The starting design is an antibody Fv set against a PqqD family protein from Brevibacillus, which it meets with all three VH CDR loops and the first loop of VL.

Target: MRIFTKKQHRNLLTMRPILAKRITLEKTEEGISTVIIPRDSWLERLSVRYLRQPAVFRIKLDTLGSYVITRCTGAHTVAEIADEIRHEFGEQAEPVLPRLSQFLQMIDSNQWVTWREHE

Starting design: VH: EVQLVESGGGLVQPGGSLRLSCAASGFTFSLYYMHWVRQAPGKGLEWVARIYPSSGSTRYADSVKGRFTISADTSKNTAYLQMNSLRAEDTAVYYCAREASYLWIPDGGFDYWGQGTLVTVSS VL: DIQMTQSPSSLSASVGDRVTITCRASQDISDDLIKRLAWYQQKPGKAPKLLIYWASRLQSGVPSRFSGSGSGTDFTLTISSLQPEDFATYYCQQTVSYPLTFGQGTKVEIK

The two are predicted to dock like this:
């Protein structure tokens, strides 16, 4: 389910992002995560085998992106993540909700996360 | 306003040492990758080293490994490049630069640069 | 290491001309999310100035006559109508892997 489609009318703040099972995280430096995305579609496997492309995409996140992605476990609502960002990073993270929403939209559209409704 | 100010350049003999400083202001220094890039007179740009100040993690170009050390002091918002065993081919303008991060993804190029400091290695 | 090759090495153009500079990477530097390719302008005695990041995104404060495109190994910087202040040297840069590498530069001169 894509939470950012125009057919979806759910309140984002109460939703809980969950890192998709095919995605792994690698901690490459203190506070920095790299998102590991397998190239495993049939076209991507051809690219790896015959065009000598890497078997995975590797996408490094900055400190704020790393902070958010590691909390995409299903244990935290978007509202809770926003509050934690404000507490941890203060003024430099403002405006938190617009930035967090843009980040979540990007990772949702790339299928890095799925969503769980409230509890 | 983001500012980067380099200092410490000058004339030095081969085999000598210099320490460059890059004083940063206008942003949270510890959260950005900081780089040194050099440009020999009349030549193109060459990446030298980078540091992530909060972790102290470093990377170097092969041409400077073992001779140059990048470091950072987060309490002073300053990055340093210690240059030892200098050679004539190290003669260049040395820039410090901040790596941009957009949508919390770094690798957005270098959005702010200092004005550069000239290092001349000559006997 | 990823080598970045620009062409042409230099060009002469008049104010108002459309200018195109190409940059070729020695291996594919695209991914599904972003293309880690930047373009810089440098005038003599000055630090480089970021124009384009992620191959096609315009940096804040950069005139809209500048644009970037490309994917895979081939990337292009275009100046749609050259202005007097655009006579400079232009560099591409990959930010995919260390060592970070720049193209050799393209000098744009007044005809």
């Amino acid at each position: 389910m894509r939470i950012f489609t125009k057919k979806q009318h759910r309140n984002l703040l109460t939703m809980r992002p969950i890192l998709a099972k095919r995605i792994t995280l690698e901690k490459t430096e203190e506070g920095i995560s790299t998102v590991i995305i397998p190239r495993d579609s049939w076209l991507e496997r051809l690219s790896v085998r015959y065009l000598r492309q890497p078997a995975v995409f590797r996408i490094k996140l900055d400190t704020l992106g790393s902070y958010v992605i590691t909390r995409c476990t299903g244990a935290h609502t978007v509202a809770e993540i926003a509050d934690e960002i404000r507490h941890e990073f203060g003024e430099q993270a403002e405006p938190v909700l617009p930035r967090l929403s843009q980040f979540l939209q990007m990772i949702d559209s790339n299928q890095w996360v799925t969503w769980r409704e409230h509890e | 306003e983001v500012q980067l100010v380099e200092s410490g350049g000058g004339l030095v003999q081969p085999g000598g040492s210099l320490r460059l400083s890059c004083a940063a202001s206008g942003f949270t220094f510890s959260l950005y990758y900081m780089h040194w890039v050099r440009q020999a007179p009349g030549k193109g740009l060459e990446w030298v080293a980078r540091i992530y100040p909060s972790s102290g993690s470093t990377r170097y170009a092969d041409s400077v490994k073992g001779r140059f050390t990048i470091s950072a002091d987060t309490s002073k918002n300053t990055a340093y490049l210690q240059m030892n065993s200098l050679r004539a081919e190290d003669t260049a303008v040395y820039y410090c630069a901040r790596e941009a991060s957009y949508l919390w993804i770094p690798d957005g190029g270098f959005d702010y640069w200092g004005q550069g400091t000239l290092v001349t290695v000559s006997s | 290491d990823i080598q970045m090759t620009q062409s042409p090495s230099s060009l002469s153009a008049s104010v108002g001309d459309r200018v195109t500079i190409t940059c070729r990477a020695s291996q594919d530097i695209s991914d599904d999310l972003i293309k880690r390719l930047a373009w810089y302008q440098q005038k003599p005695g000055k630090a480089p100035k970021l124009l384009i990041y992620w191959a096609s995104r315009l940096q804040s404060g950069v005139p809209s006559r500048f644009s970037g495109s490309g994917s895979g190994t081939d990337f292009t910087l275009t100046i749609s109508s050259l202005q007097p202040e655009d006579f400079a040297t232009y560099y591409c840069q990959q930010t995919v892997s260390y060592p970070l590498t720049f193209g050799q530069g393209t000098k744009v001169e007044i005809k």

Every structure and outcome here comes from computational prediction, with no binding measured. Numbering is sequential along each chain; antibody residues are marked VH or VL, and unmarked residues are the target's.

At the center, VH Trp104 makes a backbone-to-backbone hydrogen bond with Asp62 and rests its ring against the helical residues Leu64, Gly65, Val68, Arg99, Leu100 and Phe103. Salt bridges join VH Glu99 and VH Asp107 to Lys60, and VH Arg50 to Glu29. VL Leu33 lies against Ile59, Met106, Asn110 and Trp112.

## Candidate 1

VH Trp104Phe shrinks the central ring, while VL Val96Leu changes a CDR-L3 residue with no lasting target contact. The candidate outperforms the starting design in silico and becomes the running best, carrying both mutations forward.

VH Phe104 keeps the backbone bond and all the helical neighbors, suggesting that a single ring suffices. VL Leu96 stays off the target, and VL Asp32 gains a hydrogen bond to Trp112. Neither mutation can be credited alone.

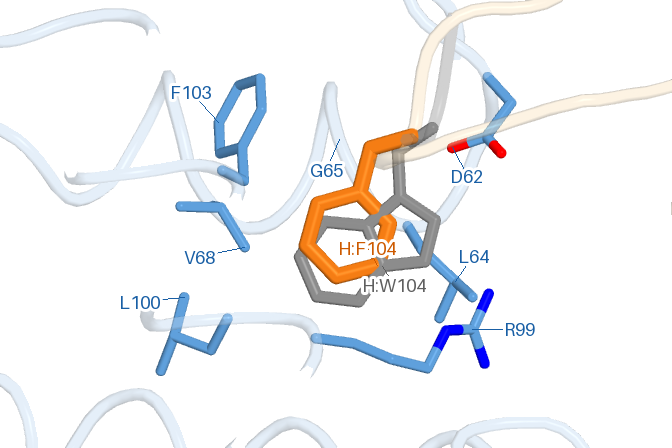
VH Trp104Phe, with the old side chain gray, the new one orange, and target residues including Asp62, Leu64 and Phe103 blue. Here and below, any dashes link polar atoms that lie close in one sampled model; some don't hold up in repeat predictions, and the text doesn't count them.

## Candidate 2

VH Leu103Ser replaces a CDR-H3 leucine touching Gln102 and Met106, and VL Asp31Val replaces a CDR-L1 acid beside Phe57 and Ile59. The result is expected to be a much weaker binder than the running best.

The serine loses Met106, the valine shifts to Pro54, and neighboring VL contacts rearrange. Uncovering the hydrophobic methionine may be part of the cost.

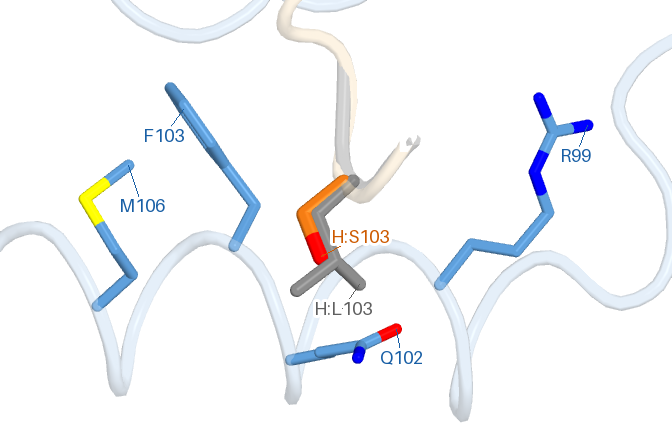
VH Leu103Ser beside target Gln102, Phe103 and Met106.

## Candidate 3

VH Leu31Pro alters a CDR-H1 contact with Thr63 and Gln92, while VL Asp31Glu lengthens the acid next to Phe57 and Ile59. This pair underperforms the running best in silico.

The proline only grazes Gln92, VH Thr28 loses its hold on that residue, and the glutamate retains only Ile59. Proline's constrained backbone may be distorting CDR-H1.

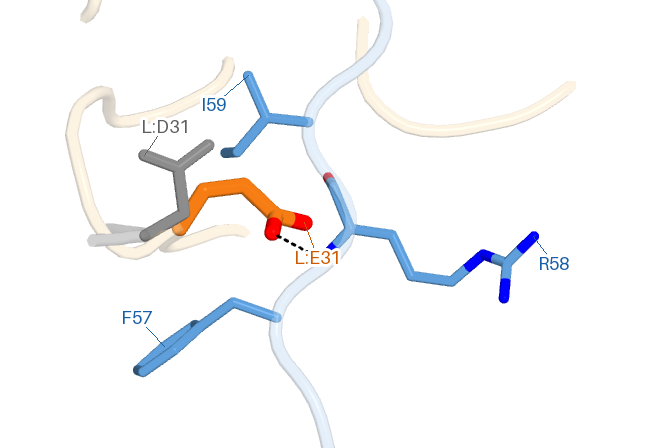
VL Asp31Glu with target Phe57, Arg58 and Ile59.

## Candidate 4

VH Phe104Ala removes the ring that meets the helices, and VL Leu33Trp enlarges the residue against Ile59, Met106, Asn110 and Trp112. A far weaker binder is expected.

No reliable placement of the antibody emerges. A cavity at one site and crowding at the other are both plausible causes.

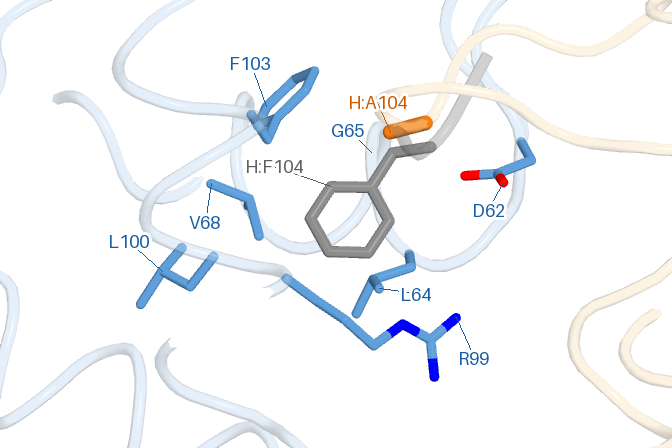
VH Phe104Ala with target Leu64, Val68 and Phe103.

## Candidate 5

VH Ser57Asp puts an acid where a CDR-H2 serine hydrogen-bonds to Glu29, and VH Phe104Tyr adds a hydroxyl to the ring against the helices. The candidate roughly matches the running best in silico and is not kept.

Tyrosine preserves the ring's contacts. The aspartate disengages from Glu29, perhaps through charge repulsion, and the VH Arg50 salt bridge disappears too, with little apparent net cost.

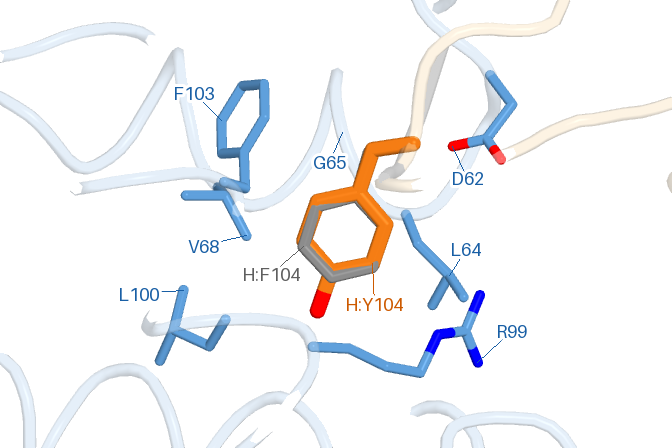
VH Phe104Tyr among target Leu64, Arg99 and Phe103.

## Candidate 6

VH Phe104Trp restores the original ring at the helices, and VH Pro106Tyr replaces a proline lying along Lys60, Leu61 and Asp62. Predicted binding is about unchanged, so the running best stands.

The tyrosine reaches Ile32 and forms a backbone hydrogen bond with Lys60, probably using the amide hydrogen that proline lacks. VH Tyr33 moves its hydrogen bond from Glu29 to Glu30, and VH Arg50 loses its salt bridge, so gains and losses may cancel.

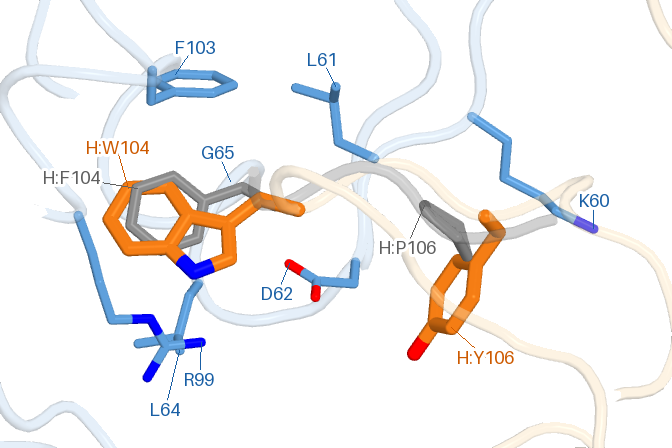
VH Phe104Trp and VH Pro106Tyr with target Lys60, Asp62 and Phe103.

## Candidate 7

VH Phe104Leu makes the helix contact aliphatic, while VL Leu33Phe brings a ring to the patch around Ile59 and Trp112. In silico, the combination underperforms by a wide margin.

The complex is too uncertain for contacts to be read. Both sites remain hydrophobic, which suggests that shape matters at one or both.

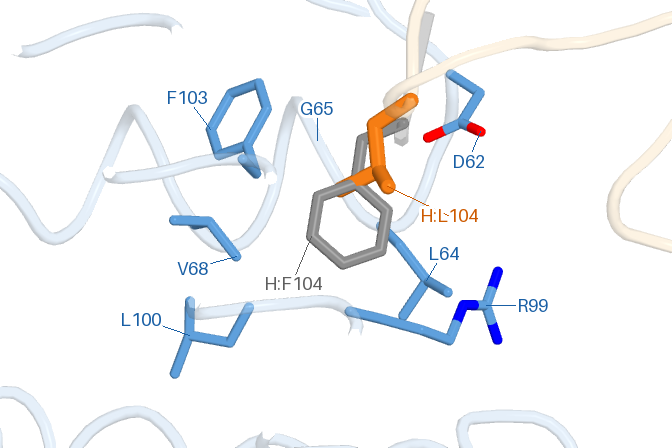
VH Phe104Leu facing target Leu64, Val68 and Phe103.

## Candidate 8

VH Ser101Tyr enlarges a CDR-H3 residue hydrogen-bonded to Asp62, and VL Leu33Ile moves the branch point of the side chain touching Ile59 and Trp112. This candidate is expected to bind much more weakly than the running best.

It finds no dependable position on the target. Tyrosine may be too large for serine's place, though isoleucine could also fit poorly.

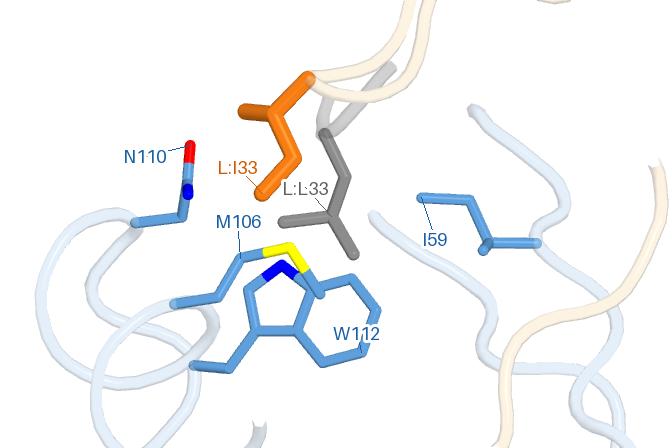
VL Leu33Ile laid onto the earlier design's pose, near target Ile59, Met106 and Trp112.

## Candidate 9

VH Tyr52Thr shortens a CDR-H2 residue that touches Ile32 and hydrogen-bonds to Thr63; VH Ile105Lys puts a charge at a contact with Met106. Together they underperform heavily in silico.

The binding arrangement is unresolved. Threonine probably cannot span tyrosine's reach, and lysine would be costly to bury against methionine.

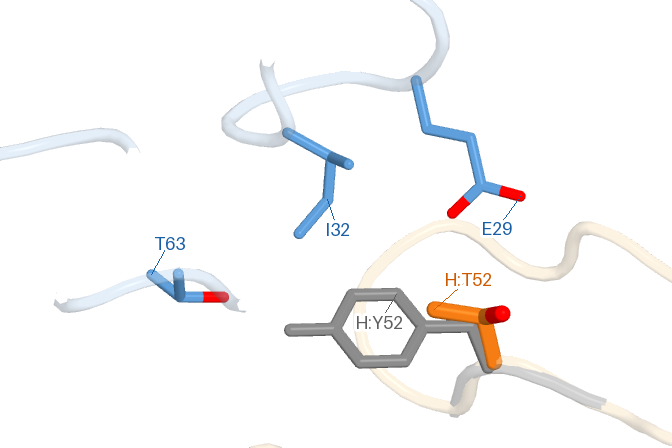
VH Tyr52Thr overlaid on the earlier design's pose, with target Glu29, Ile32 and Thr63.

## Candidate 10

VH Thr28Asn changes a hydrogen-bond partner of Gln92. VL Asp32His replaces an acid that touches Ile37 and Phe57 and hydrogen-bonds to Trp112. The candidate comes out about level in silico, leaving the running best in place.

Both hydrogen bonds survive. Histidine adds contacts with Ile59 and Asn110, while asparagine gives up threonine's packing against Gln92. Both positions appear to allow some variation.

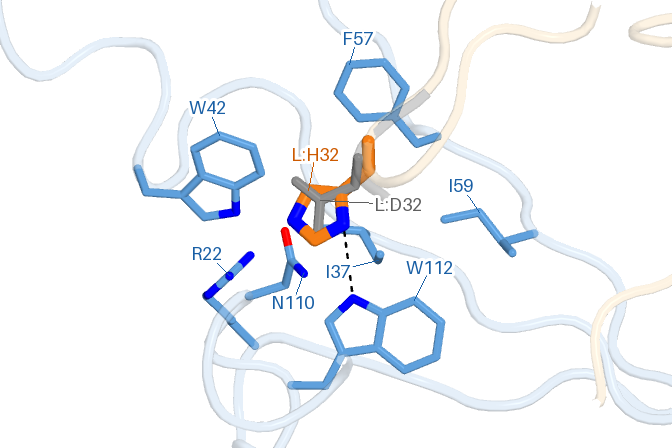
VL Asp32His among target Ile37, Phe57, Asn110 and Trp112.

## Candidate 11

VH Arg50Asn removes the charge paired with Glu29, and VH Leu103Thr shortens the side chain against Gln102 and Met106. The prediction is a much weaker binder.

Asparagine makes no stable contact, although VH Arg59 takes over the bridge to Glu29. Threonine loses Met106, as serine did, which hints that this site needs leucine's hydrophobic reach.

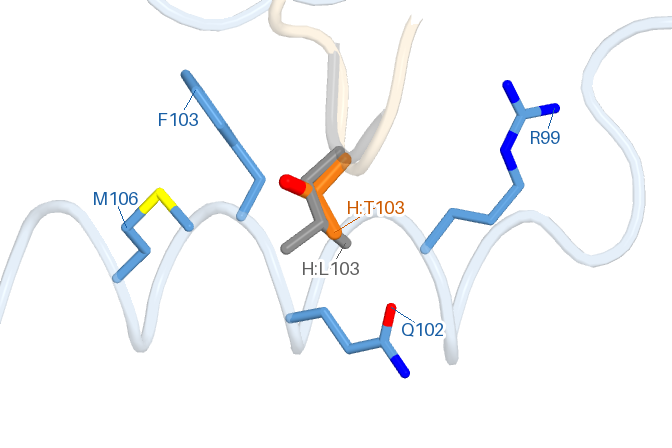
VH Leu103Thr beside target Gln102 and Met106.

## Candidate 12

VH Leu103Arg introduces a charge beside Gln102 and Met106, while VL Asp31Trp adds bulk beside Phe57 and Ile59. The running best far outperforms this candidate in silico.

With no trustworthy model of the complex, contacts cannot explain the result. Arginine may suit the methionine poorly, or tryptophan may crowd the target's strand.

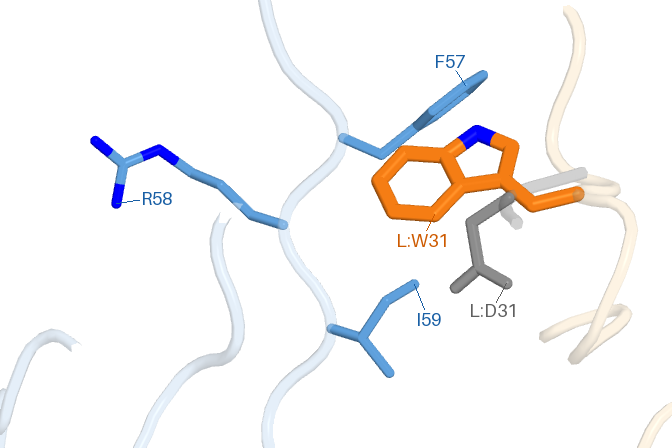
VL Asp31Trp next to target Phe57, Arg58 and Ile59.

## Candidate 13

VH Phe104Ile replaces the ring at the helices, and VH Pro106Asp places an acid along Lys60, Leu61 and Asp62. Binding is expected to be far weaker.

The antibody's placement becomes uncertain, as in each candidate so far without a ring at VH 104, though always alongside another mutation. Here Asp62 might also repel the new aspartate.

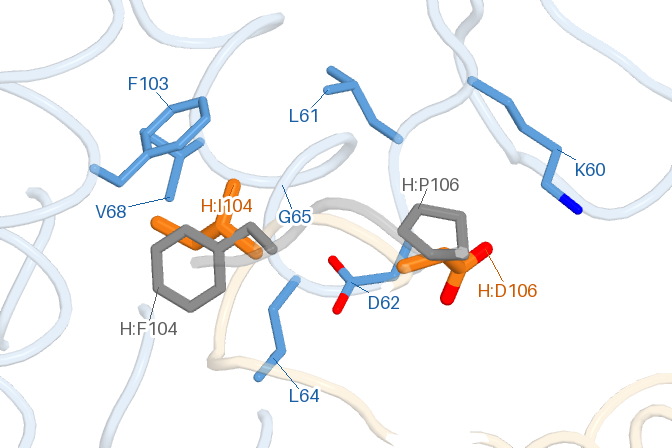
VH Phe104Ile and VH Pro106Asp with target Lys60, Asp62 and Phe103.

## Candidate 14

VL Asp32Tyr changes the contact with Ile37, Phe57 and Trp112, and VL Arg36Pro replaces a residue that only brushes Arg58, Ile59 and Lys60. The pair underperforms sharply in silico.

Tyrosine keeps Ile37 and Phe57 and adds Asn110, but loses the Trp112 hydrogen bond. Proline has no lasting contact, and VL Asp31 leaves Phe57. One possibility is that proline disturbs the shape of CDR-L1.

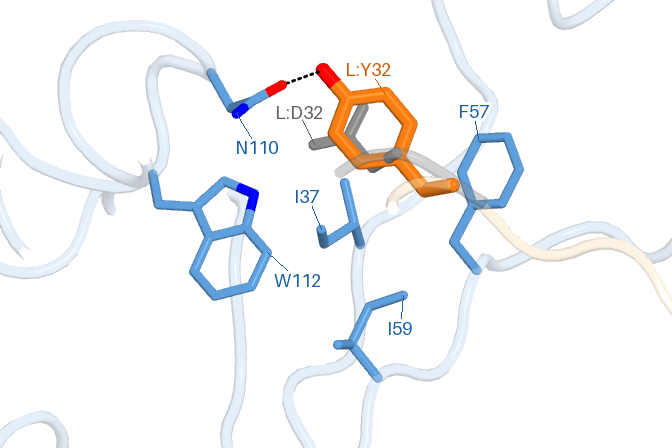
VL Asp32Tyr near target Ile37, Phe57 and Trp112.

## Candidate 15

VH Ser101Thr adds a methyl group to Asp62's hydrogen-bond partner, and VH Ile105Gln makes a contact with Met106 polar. A much weaker binder is predicted.

No convincing pose results. Space near Asp62 may be tight, and glutamine, like lysine earlier, may be too polar for the methionine.

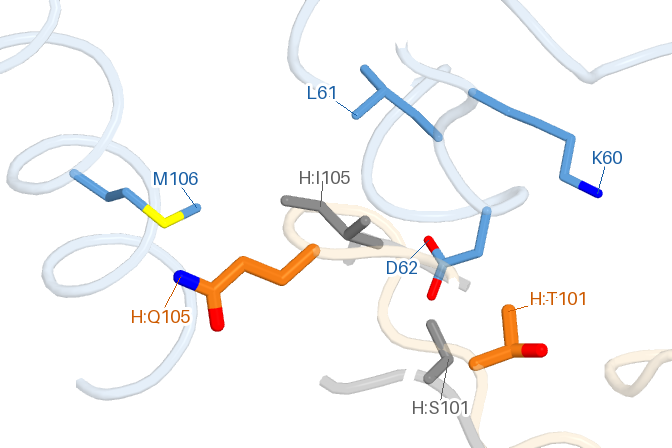
VH Ile105Gln and VH Ser101Thr laid onto the earlier design's pose, with target Asp62 and Met106.

## Candidate 16

VH Pro106Leu replaces the proline along Lys60, Leu61 and Asp62, while VL Asp32Phe replaces the acid contacting Ile37, Phe57 and Trp112. This candidate is expected to be a stronger binder, and both mutations enter the running best.

Leucine keeps proline's neighbors and adds the backbone bond to Lys60 seen with tyrosine. VH Tyr33 and VH Arg50 now bond to Glu30, while VL Phe32 touches only Phe57. The freed backbone amide and the removal of a charge from a hydrophobic surface may both help, but their effects cannot be separated, and neither kind of change ensured a gain in earlier pairings.

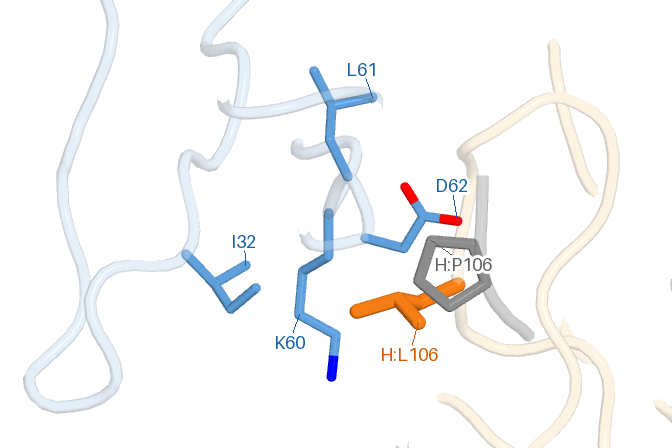
VH Pro106Leu alongside target Ile32, Lys60, Leu61 and Asp62.

## Candidate 17

VH Ser101Tyr and VL Leu33Ile return on the new running best, where the serine bonds to Asp62 and the leucine touches Ile59 and Trp112. Once again, the pair greatly underperforms in silico.

The complex cannot be placed reliably, suggesting that the restriction at one or both sites persists.

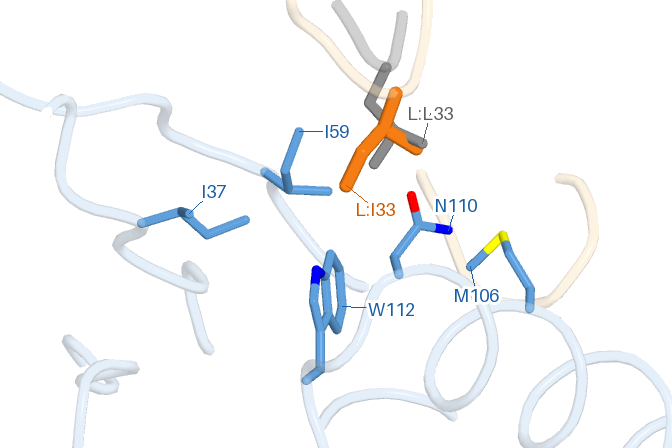
VL Leu33Ile with target Ile59, Met106 and Trp112.

## What the target wants

Candidate 16 is the overall best, carrying VH Trp104Phe, VH Pro106Leu, VL Asp32Phe and VL Val96Leu. It far outperforms the starting design in silico, and its interface is predicted with confidence.

Final design: VH: EVQLVESGGGLVQPGGSLRLSCAASGFTFSLYYMHWVRQAPGKGLEWVARIYPSSGSTRYADSVKGRFTISADTSKNTAYLQMNSLRAEDTAVYYCAREASYLFILDGGFDYWGQGTLVTVSS VL: DIQMTQSPSSLSASVGDRVTITCRASQDISDFLIKRLAWYQQKPGKAPKLLIYWASRLQSGVPSRFSGSGSGTDFTLTISSLQPEDFATYYCQQTLSYPLTFGQGTKVEIK

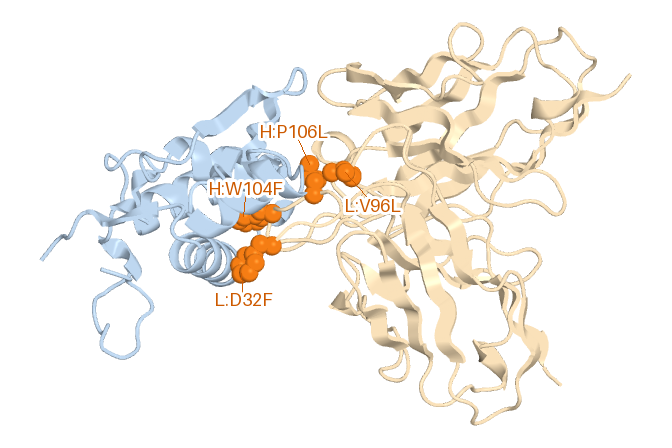
The whole final complex, with the target pale blue, the binder pale orange and side chains that differ from the start as orange spheres.

The predictions favor an interface centered on CDR-H3. An aromatic ring at VH 104 meets the helices, with phenylalanine in the best design and tyrosine or tryptophan tolerated. Backbone bonds run from VH 104 to Asp62 and from a leucine at VH 106 to Lys60. Around them, the favored side chains are a small serine at VH 101 for Asp62, hydrophobic residues at VH 103 and VH 105 for Met106, and leucine at VL 33 for Ile59 and Trp112.

In the final model, charges are complementary: VH Arg50 and VH Arg59 meet Glu30 and Glu29, and VH Asp107 meets Lys60. VH Tyr52 and VH Leu31 contact Thr63, while VL 32 can accept a ring against Phe57.

The predictions disfavor losing the VH 104 ring, polar or charged residues at VH 103 and VH 105, extra bulk at VH 101, reshaping VL Leu33, shortening VH Arg50 or VH Tyr52, and proline at VH 31 or VL 36. Because every mutation comes paired with another, each single-position preference remains an inference.